# Fitting a nanobody to a bacterial histidine kinase

The target was a bacterial histidine kinase, or possibly one domain of it. The binding site took in two helical stretches, S27 to L34 and E40 to A55, the loop between them carrying I36, and a strand around Y63.

Target sequence: MGKIALAEAEKATDAAHKHAQAEAEKSDQLSKTLGISDEEVMKSAAALVEQAVRAGLTEVQVYRFPNTLCTDHGRAINQQEPGWEDTLTGVPKQLYQFWHKSLRPRGYKLRAQIVDFPGGLPGDVSMTLKWG

Starting nanobody: EVQLVESGGGLVQPGGSLRLSCAASGFTFGLDVLSWVRQAPGKGLEWVSYIFLASGSTNYADSVKGRFTISRDNSKNTLYLQMNSLRAEDTASYYCARFDLARKVFDVWGQGTLVTVSS

Co-folded model of the target and the binder:
């Protein structure tokens, strides 16, 4: 059981690196078969907001994602430029569109921020909903 | 750091039942999806089931629908897989894994727990 466990293989030497690369390739193929729908993602985002409201919070981070999901790698978000929303792709774009259509009319605010700076450069982006 | 630890595997006869557990610890982002993935001896990885932690929404591979049930206990940060009507082809190492929606990859894996379905 534990002799060849995936976690232990990751701690080994060069053999562990080659094993991890092969597992990453299998994981990519596997990921394509999941078929997660946009509706499931948006339902889960809504549940996060409801949980935060019940907890008495006035905001919640709904997603943290790598800047590679921005066409400009987070530049417009980092510089707070108008039009930053047009740089979003994938799930972040879907979350923005959901907010704009369904939550913005109800007074919810959406904020996007760079939240780490590896090597002094913009890193991950956080999307946070705020109310109250 | 997010860590996943499976337990509950073992030897069971065809038609039997088994419940796997996955203890999750560390920091978890809100839209993350936890899943069960299995690997039969000498075969590739096959996803079995997933659950969205916030909404509780679930899905299953066709090969296990009606026989397996994924669930969670948020108070214990534990994911379960109830396996009923087990068949020889369910023999595999079962892994708990987190699926990162943004990167579309399984980025955190448990060590696996072996399930053997045999007479």
């Amino acid at each position: 059981m534990g002799k060849i466990a995936l976690a232990e293989a990751e701690k080994a030497t060069d053999a562990a690196h080659k094993h991890a690369q092969a597992e990453a390739e299998k994981s990519d193929q596997l990921s394509k078969t999941l078929g997660i729908s946009d509706e499931e993602v948006m339902k889960s985002a809504a549940a996060l907001v409801e949980q935060a409201v019940r907890a008495g919070l006035t905001e919640v981070q709904v997603y943290r994602f790598p800047n590679t999901l921005c066409t400009d790698h987070g530049r417009a978000i980092n510089q707070q430029e108008p039009g930053w929303e047009d740089t979003l792709t994938g799930v972040p774009k879907q979350l923005y569109q959901f907010w704009h259509k369904s939550l913005r009319p109800r007074g919810y605010k959406l904020r996007a921020q760079i939240v780490d700076f590896p090597g002094g450069l913009p890193g991950d982006v956080s999307m946070t909903l705020k109310w109250g | 750091e997010v860590q996943l630890v499976e337990s509950g595997g073992g030897l069971v006869q065809p038609g039997g039942s088994l419940r796997l557990s996955c203890a999750a610890s560390g920091f978890t982002f809100g839209l993350d999806v936890l899943s069960w993935v299995r690997q039969a001896p000498g075969k590739g990885l096959e996803w079995v089931s997933y659950i969205f932690l916030a909404s509780g929404s679930t899905n299953y591979a066709d090969s296990v629908k009606g026989r397996f049930t994924i669930s969670r206990d948020n108070s214990k940060n534990t994911l379960y897989l109830q396996m009923n009507s087990l068949r020889a082809e369910d023999t595999a190492s079962y892994y708990c894994a987190r699926f990162d929606l943004a990167r579309k990859v399984f980025d955190v894996w448990g060590q696996g727990t072996l399930v053997t379905v045999s007479s």

Residues are numbered sequentially along each chain, without an antibody numbering scheme. All structures and effects were computed, by comparing predicted interfaces, and none was measured. Each step mutated the best nanobody so far, called the parent sequence.

## The hydrophobic patch around L34 and I36

Introduced into CDR3 in step 1, F99L was a predicted improvement for binding. The phenylalanine had rested against the target's S31, L34 and I36, whereas leucine reached only L34, and binder W47 let go of target T33. These losses did not explain the gain, but F99L entered the parent sequence.

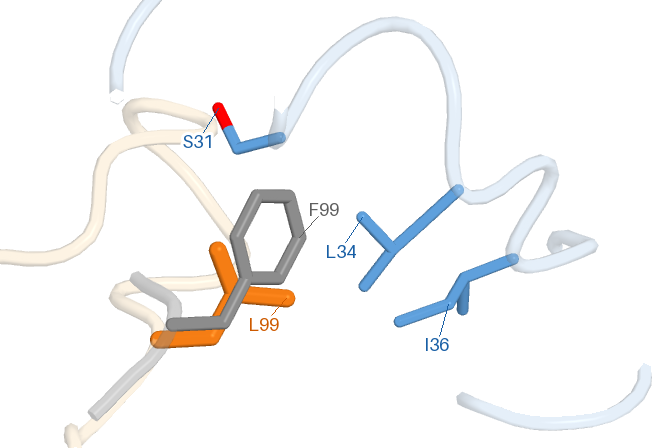
F99L beside target S31, L34 and I36, with the old side chain gray, the new one orange and target residues blue. Here and below, any dashes link polar atoms that lie close in one sampled model; the text goes by what most predictions agree on, which may be fewer bonds.

For the L31Y+F52G+L101A variant in step 2, the interface was predicted to bind worse. Binder Y31 left the target's S44, A45 and L48 and hydrogen bonded to the backbone of R64. Glycine and alanine gave up the packing on target I36 and V41, and binder Y50 lost its hydrogen bond to E40. Stripping this greasy patch plausibly hurt, though no single mutation could be blamed. The parent stayed.

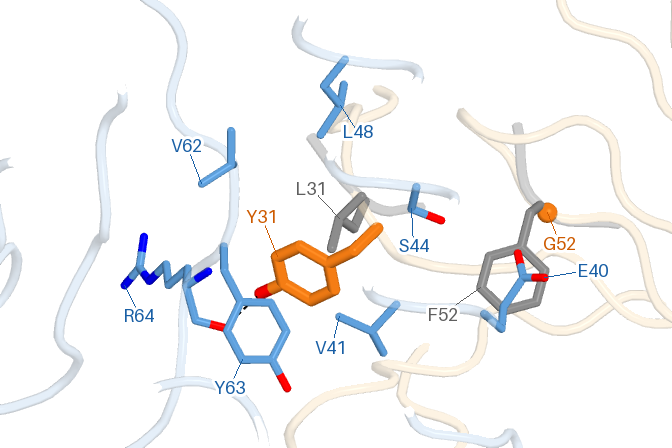
L31Y and F52G near target E40, V41, S44, Y63 and R64.

In step 3, G30L+F106L seemed to hurt predicted binding badly, leaving no reliable pose. In the parent, G30 in CDR1 had only grazed target L48 and Q61, while F106 in CDR3 covered target S27, L30, S31 and L34. A leucine may cover that helix face less well than a ring, but either mutation could have been responsible.

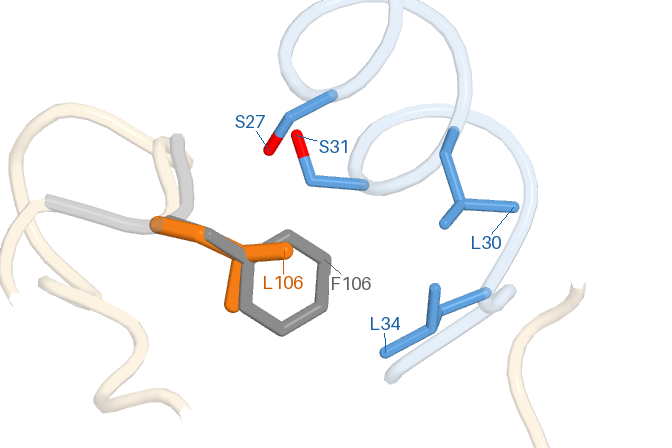
F106L, overlaid on the parent's pose, with target S27, L30, S31 and L34.

## Polar contacts at E40, D124 and S31

On its own, Y50F in step 4 was a large predicted setback, and the binder could not be placed with confidence. This CDR2 tyrosine had laid its ring against target L34 and I36 and hydrogen bonded to E40. Phenylalanine lacks only the hydroxyl, so that bond was probably an important anchor.

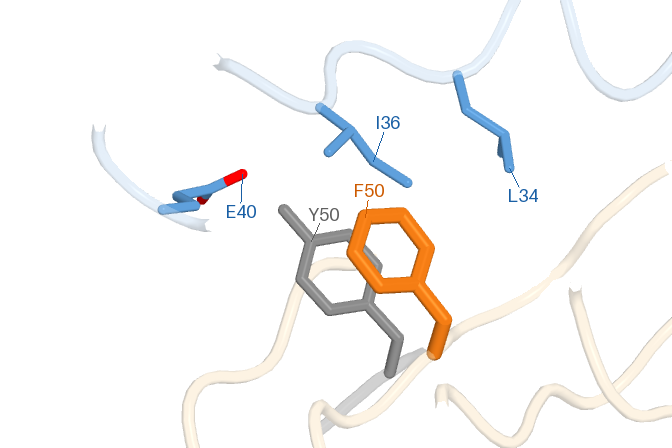
Y50F next to target L34, I36 and E40.

With Y50T+A102W+R103F in step 5, the interface was expected to bind far worse, again without a trustworthy pose. Threonine removed the tyrosine's ring and reach. In CDR3, tryptophan added bulk where A102 had sat against target Y63 and F65, and phenylalanine could not reproduce R103's salt bridge to target D124. Their separate costs were unknown.

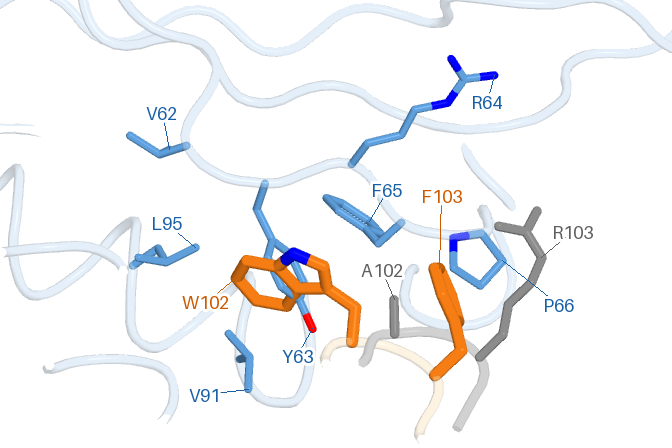
A102W and R103F, overlaid on the parent's pose, near target Y63, R64, F65 and P66.

Step 6, F29Y+K104N, appeared very harmful to predicted binding and also gave no dependable pose. F29 in CDR1 had merely brushed target L48 and Q61, and K104 in CDR3 had made a backbone hydrogen bond to target S31. Neither contact explained so large a drop. The parent still carried only F99L.

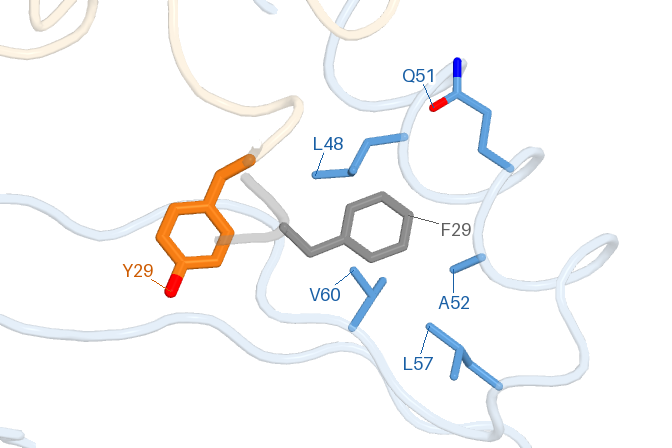
F29Y, overlaid on the parent's pose, among target L48, Q51, A52, L57 and V60.

## The CDR loops along the two helices

In step 7, G30S+V105L was a predicted gain for binding. Binder S30 only skimmed target L48, and L105 traded valine's packing on D28 for light contact with target S27, D28 and S31. Meanwhile binder F29 settled onto target A55. Serine is less flexible than glycine and may have steadied CDR1, although the pair was not separated. Both mutations were kept.

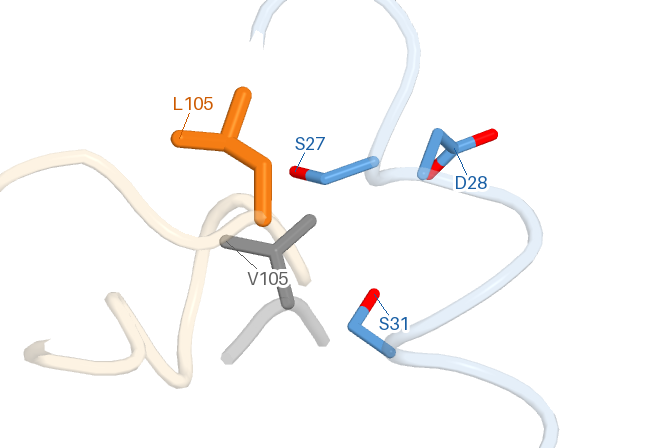
V105L beside target S27, D28 and S31.

The F52L+A54P+L105I variant in step 8 was modelled to bind better. In CDR2, L52 kept target I36 and E40 but released V41 and S44. P54 stayed against A47 and L48 without alanine's backbone hydrogen bond to Q51, and I105 remained peripheral. Binder L53 and S55 gained hydrogen bonds to target S44, and binder V33 met I36, suggesting a better-seated CDR2. This became the parent sequence.

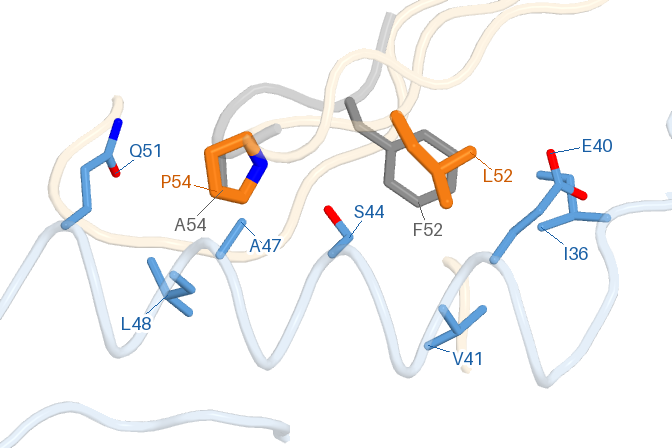
F52L and A54P along target I36, E40, V41, S44, A47, L48 and Q51.

Step 9, L31Q, seemed to hurt binding in the prediction and was dropped. The CDR1 leucine had nestled against target S44, A45 and Y63. Glutamine, like tyrosine earlier, kept Y63 but turned to hydrogen bond with the backbone of R64. The pose shifted, and binder F29 came off Q51, A52 and A55. A compact hydrophobe bridging helix and strand appeared more useful than the new bond.

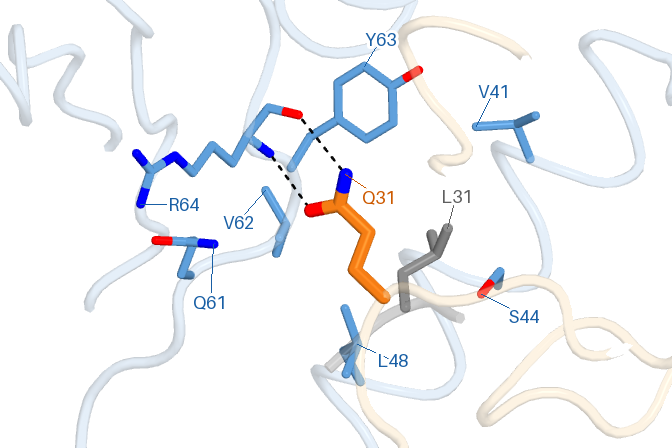
L31Q among target S44, L48, Y63 and R64.

In step 10, L31Y+Y50F+L52W was a major predicted setback, with no convincing pose. It put large rings where leucines had fitted against target A45 and I36, and removed the hydroxyl that bonded to E40. Given step 4, Y50F may have been enough, so little could be said about the tryptophan.

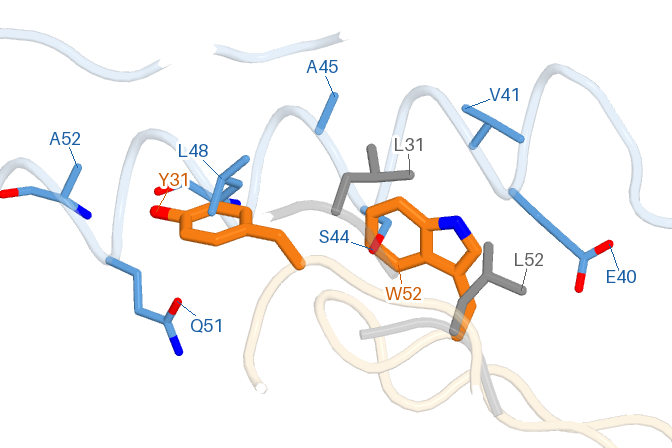
L31Y and L52W, overlaid on the parent's pose, near target E40, V41, S44, A45 and L48.

For S30L+Y50F+F106L in step 11, the computed interface bound far worse, and the pose moved. Binder F50 still lay against target L34 and I36 but had no bond to E40. L106 kept target S27 and L30 but lost L34, while the binder's new L30 made only glancing contact. Binder F29 also left A52 and A55. The result fitted a need for the hydroxyl at 50, and perhaps the ring at 106.

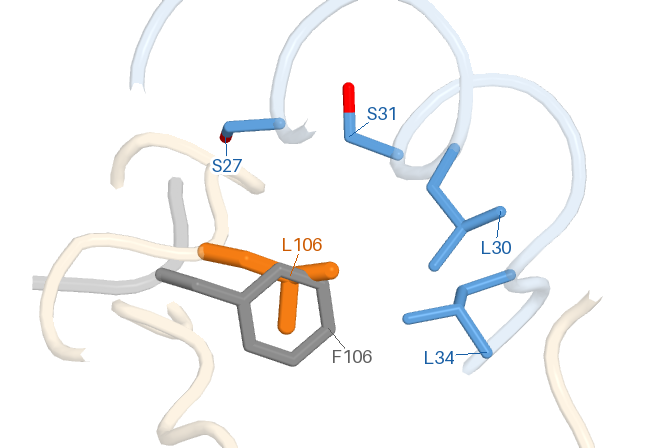
F106L against target S27, L30, S31 and L34.

## CDR3 beside V41 and Y63

Step 12, L53N+L101Q+I105G, looked unfavorable for predicted binding. Binder N53 retained the backbone bond to target S44, Q101 kept I36 and V41 while adding a hydrogen bond to Y63, and G105 gave up a faint touch on S27. The contacts offered no clear cause, though a polar amide may suit that nonpolar patch poorly.

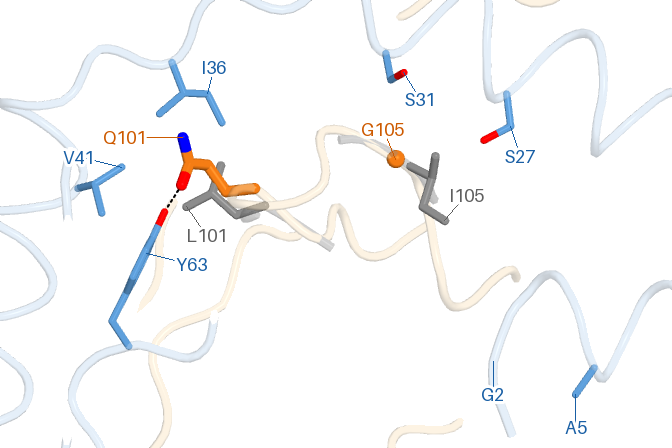
L101Q and I105G with target S27, S31, I36, V41 and Y63.

Introduced in step 13, L53D+L101W+V108I was a severe setback for predicted binding. Binder D53 kept the bond to target S44, W101 still lay on I36 and V41, and position 108 had no steady contact before or after. However, binder Y50 lost its bond to E40, perhaps because the tryptophan's bulk disturbed the fit nearby. The parent from step 8 remained.

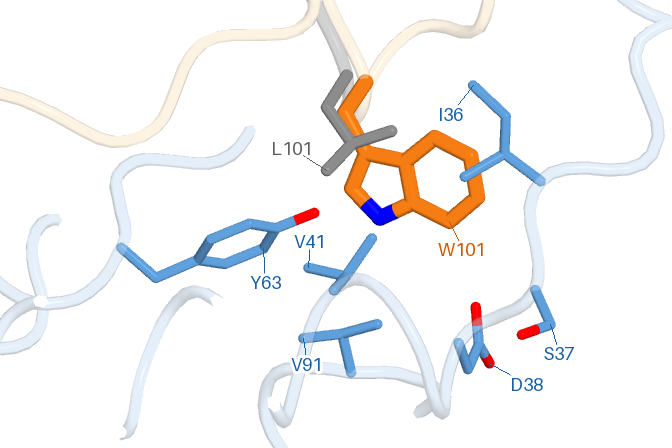
L101W near target I36, D38, V41 and Y63.

## The helix face from S44 to A55

For the P54A variant in step 14, the interface was predicted to bind worse. Alanine regained its backbone bond to target Q51 and moved from A47 to S44, but binder L52 lost I36 and L53 lost its bond to S44. This single reversal supported a role for proline, whose ring probably held CDR2 in a suitable shape.

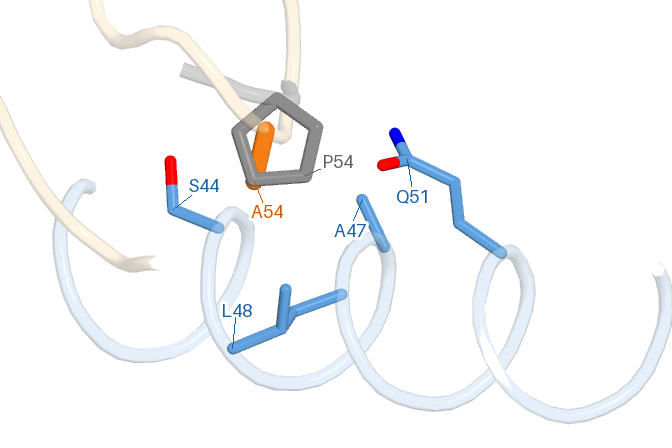
P54A beside target S44, A47, L48 and Q51.

In step 15, S30N+P54A+I105L seemed to weaken predicted binding. Binder N30 pressed more firmly on target L48 and L105 stayed marginal, but F29 slipped off Q51 and A55. With alanine at 54, the bond to Q51 again appeared while L53's bond to S44 disappeared, so the missing proline was a likely contributor.

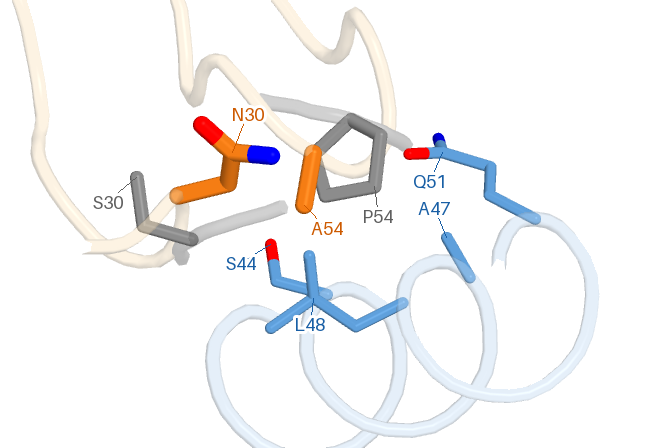
P54A and S30N near target S44, A47, L48 and Q51.

Step 16, L53P+P54A+I105T, was a large predicted loss. Binder P53 leaned on target L48 in place of the backbone bond to S44, A54 touched A47, L48 and Q51, and T105 made little contact. The pose shifted, and binder F29 left Q51, A52 and A55. Proline one position earlier apparently could not stand in for P54.

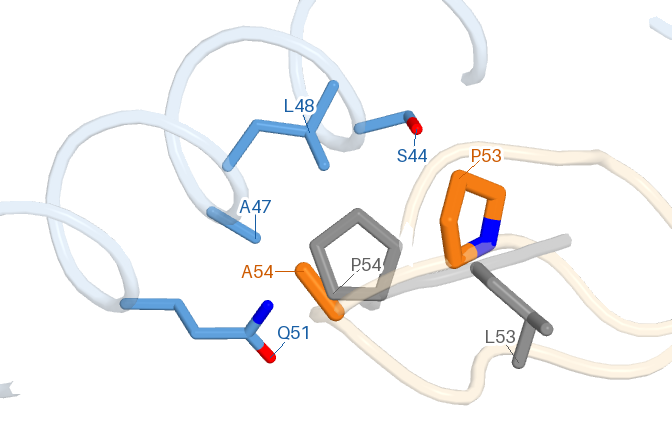
P54A and L53P near target S44, A47, L48 and Q51.

For the F29Y variant in step 17, the interface was predicted to bind no differently, so the parent was retained. Either ring lay against target Q51, A52, A55 and L57, and the hydroxyl added no hydrogen bond. That cast suspicion on K104N in step 6, although the parent had changed since then.

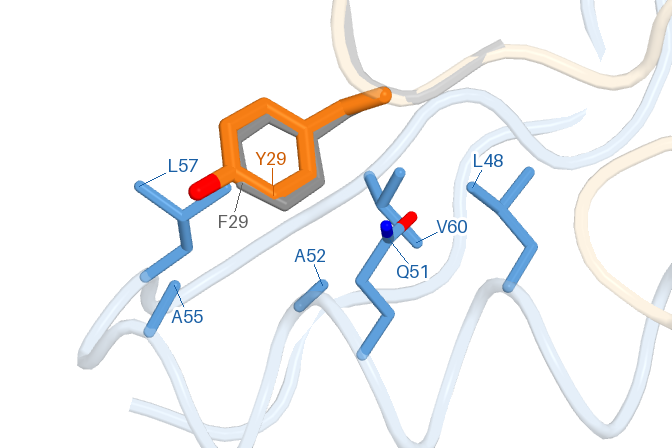
F29Y against target L48, Q51, A52, A55 and L57.

## What this target wants from a binder

The best design came from step 8 and differed from the start by G30S+F52L+A54P+F99L+V105I. Its modelled interface was confident, and it was predicted to bind far better than the starting nanobody.

Final nanobody: EVQLVESGGGLVQPGGSLRLSCAASGFTFSLDVLSWVRQAPGKGLEWVSYILLPSGSTNYADSVKGRFTISRDNSKNTLYLQMNSLRAEDTASYYCARLDLARKIFDVWGQGTLVTVSS

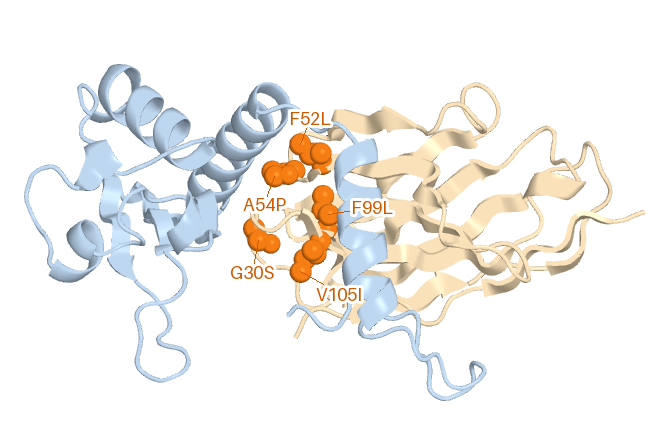
The final complex, with the target pale blue, the binder pale orange and side chains that differ from the start as orange spheres.

The predictions favored hydrophobic cover over the target's L30, L34, I36 and V41, supplied by the binder's W47, Y50, L52, L101 and F106. The clearest preference was tyrosine at 50, with its hydroxyl on target E40. Also favored were leucine at 31 between helix and strand, proline at 54 to seat CDR2 against target S44, and leucine over phenylalanine at 99. Either phenylalanine or tyrosine served at 29, near target A55.

The binder's small A102 beside target Y63 and F65, its R103 paired with D124, and its K104 were part of the best interface, but were only ever changed alongside other residues, as were L53, L101 and F106. The predictions argued most directly against removing the hydroxyl at 50, putting glutamine at 31, or giving up the proline at 54. In the last two cases, a new hydrogen bond did not make up for the contacts lost around it.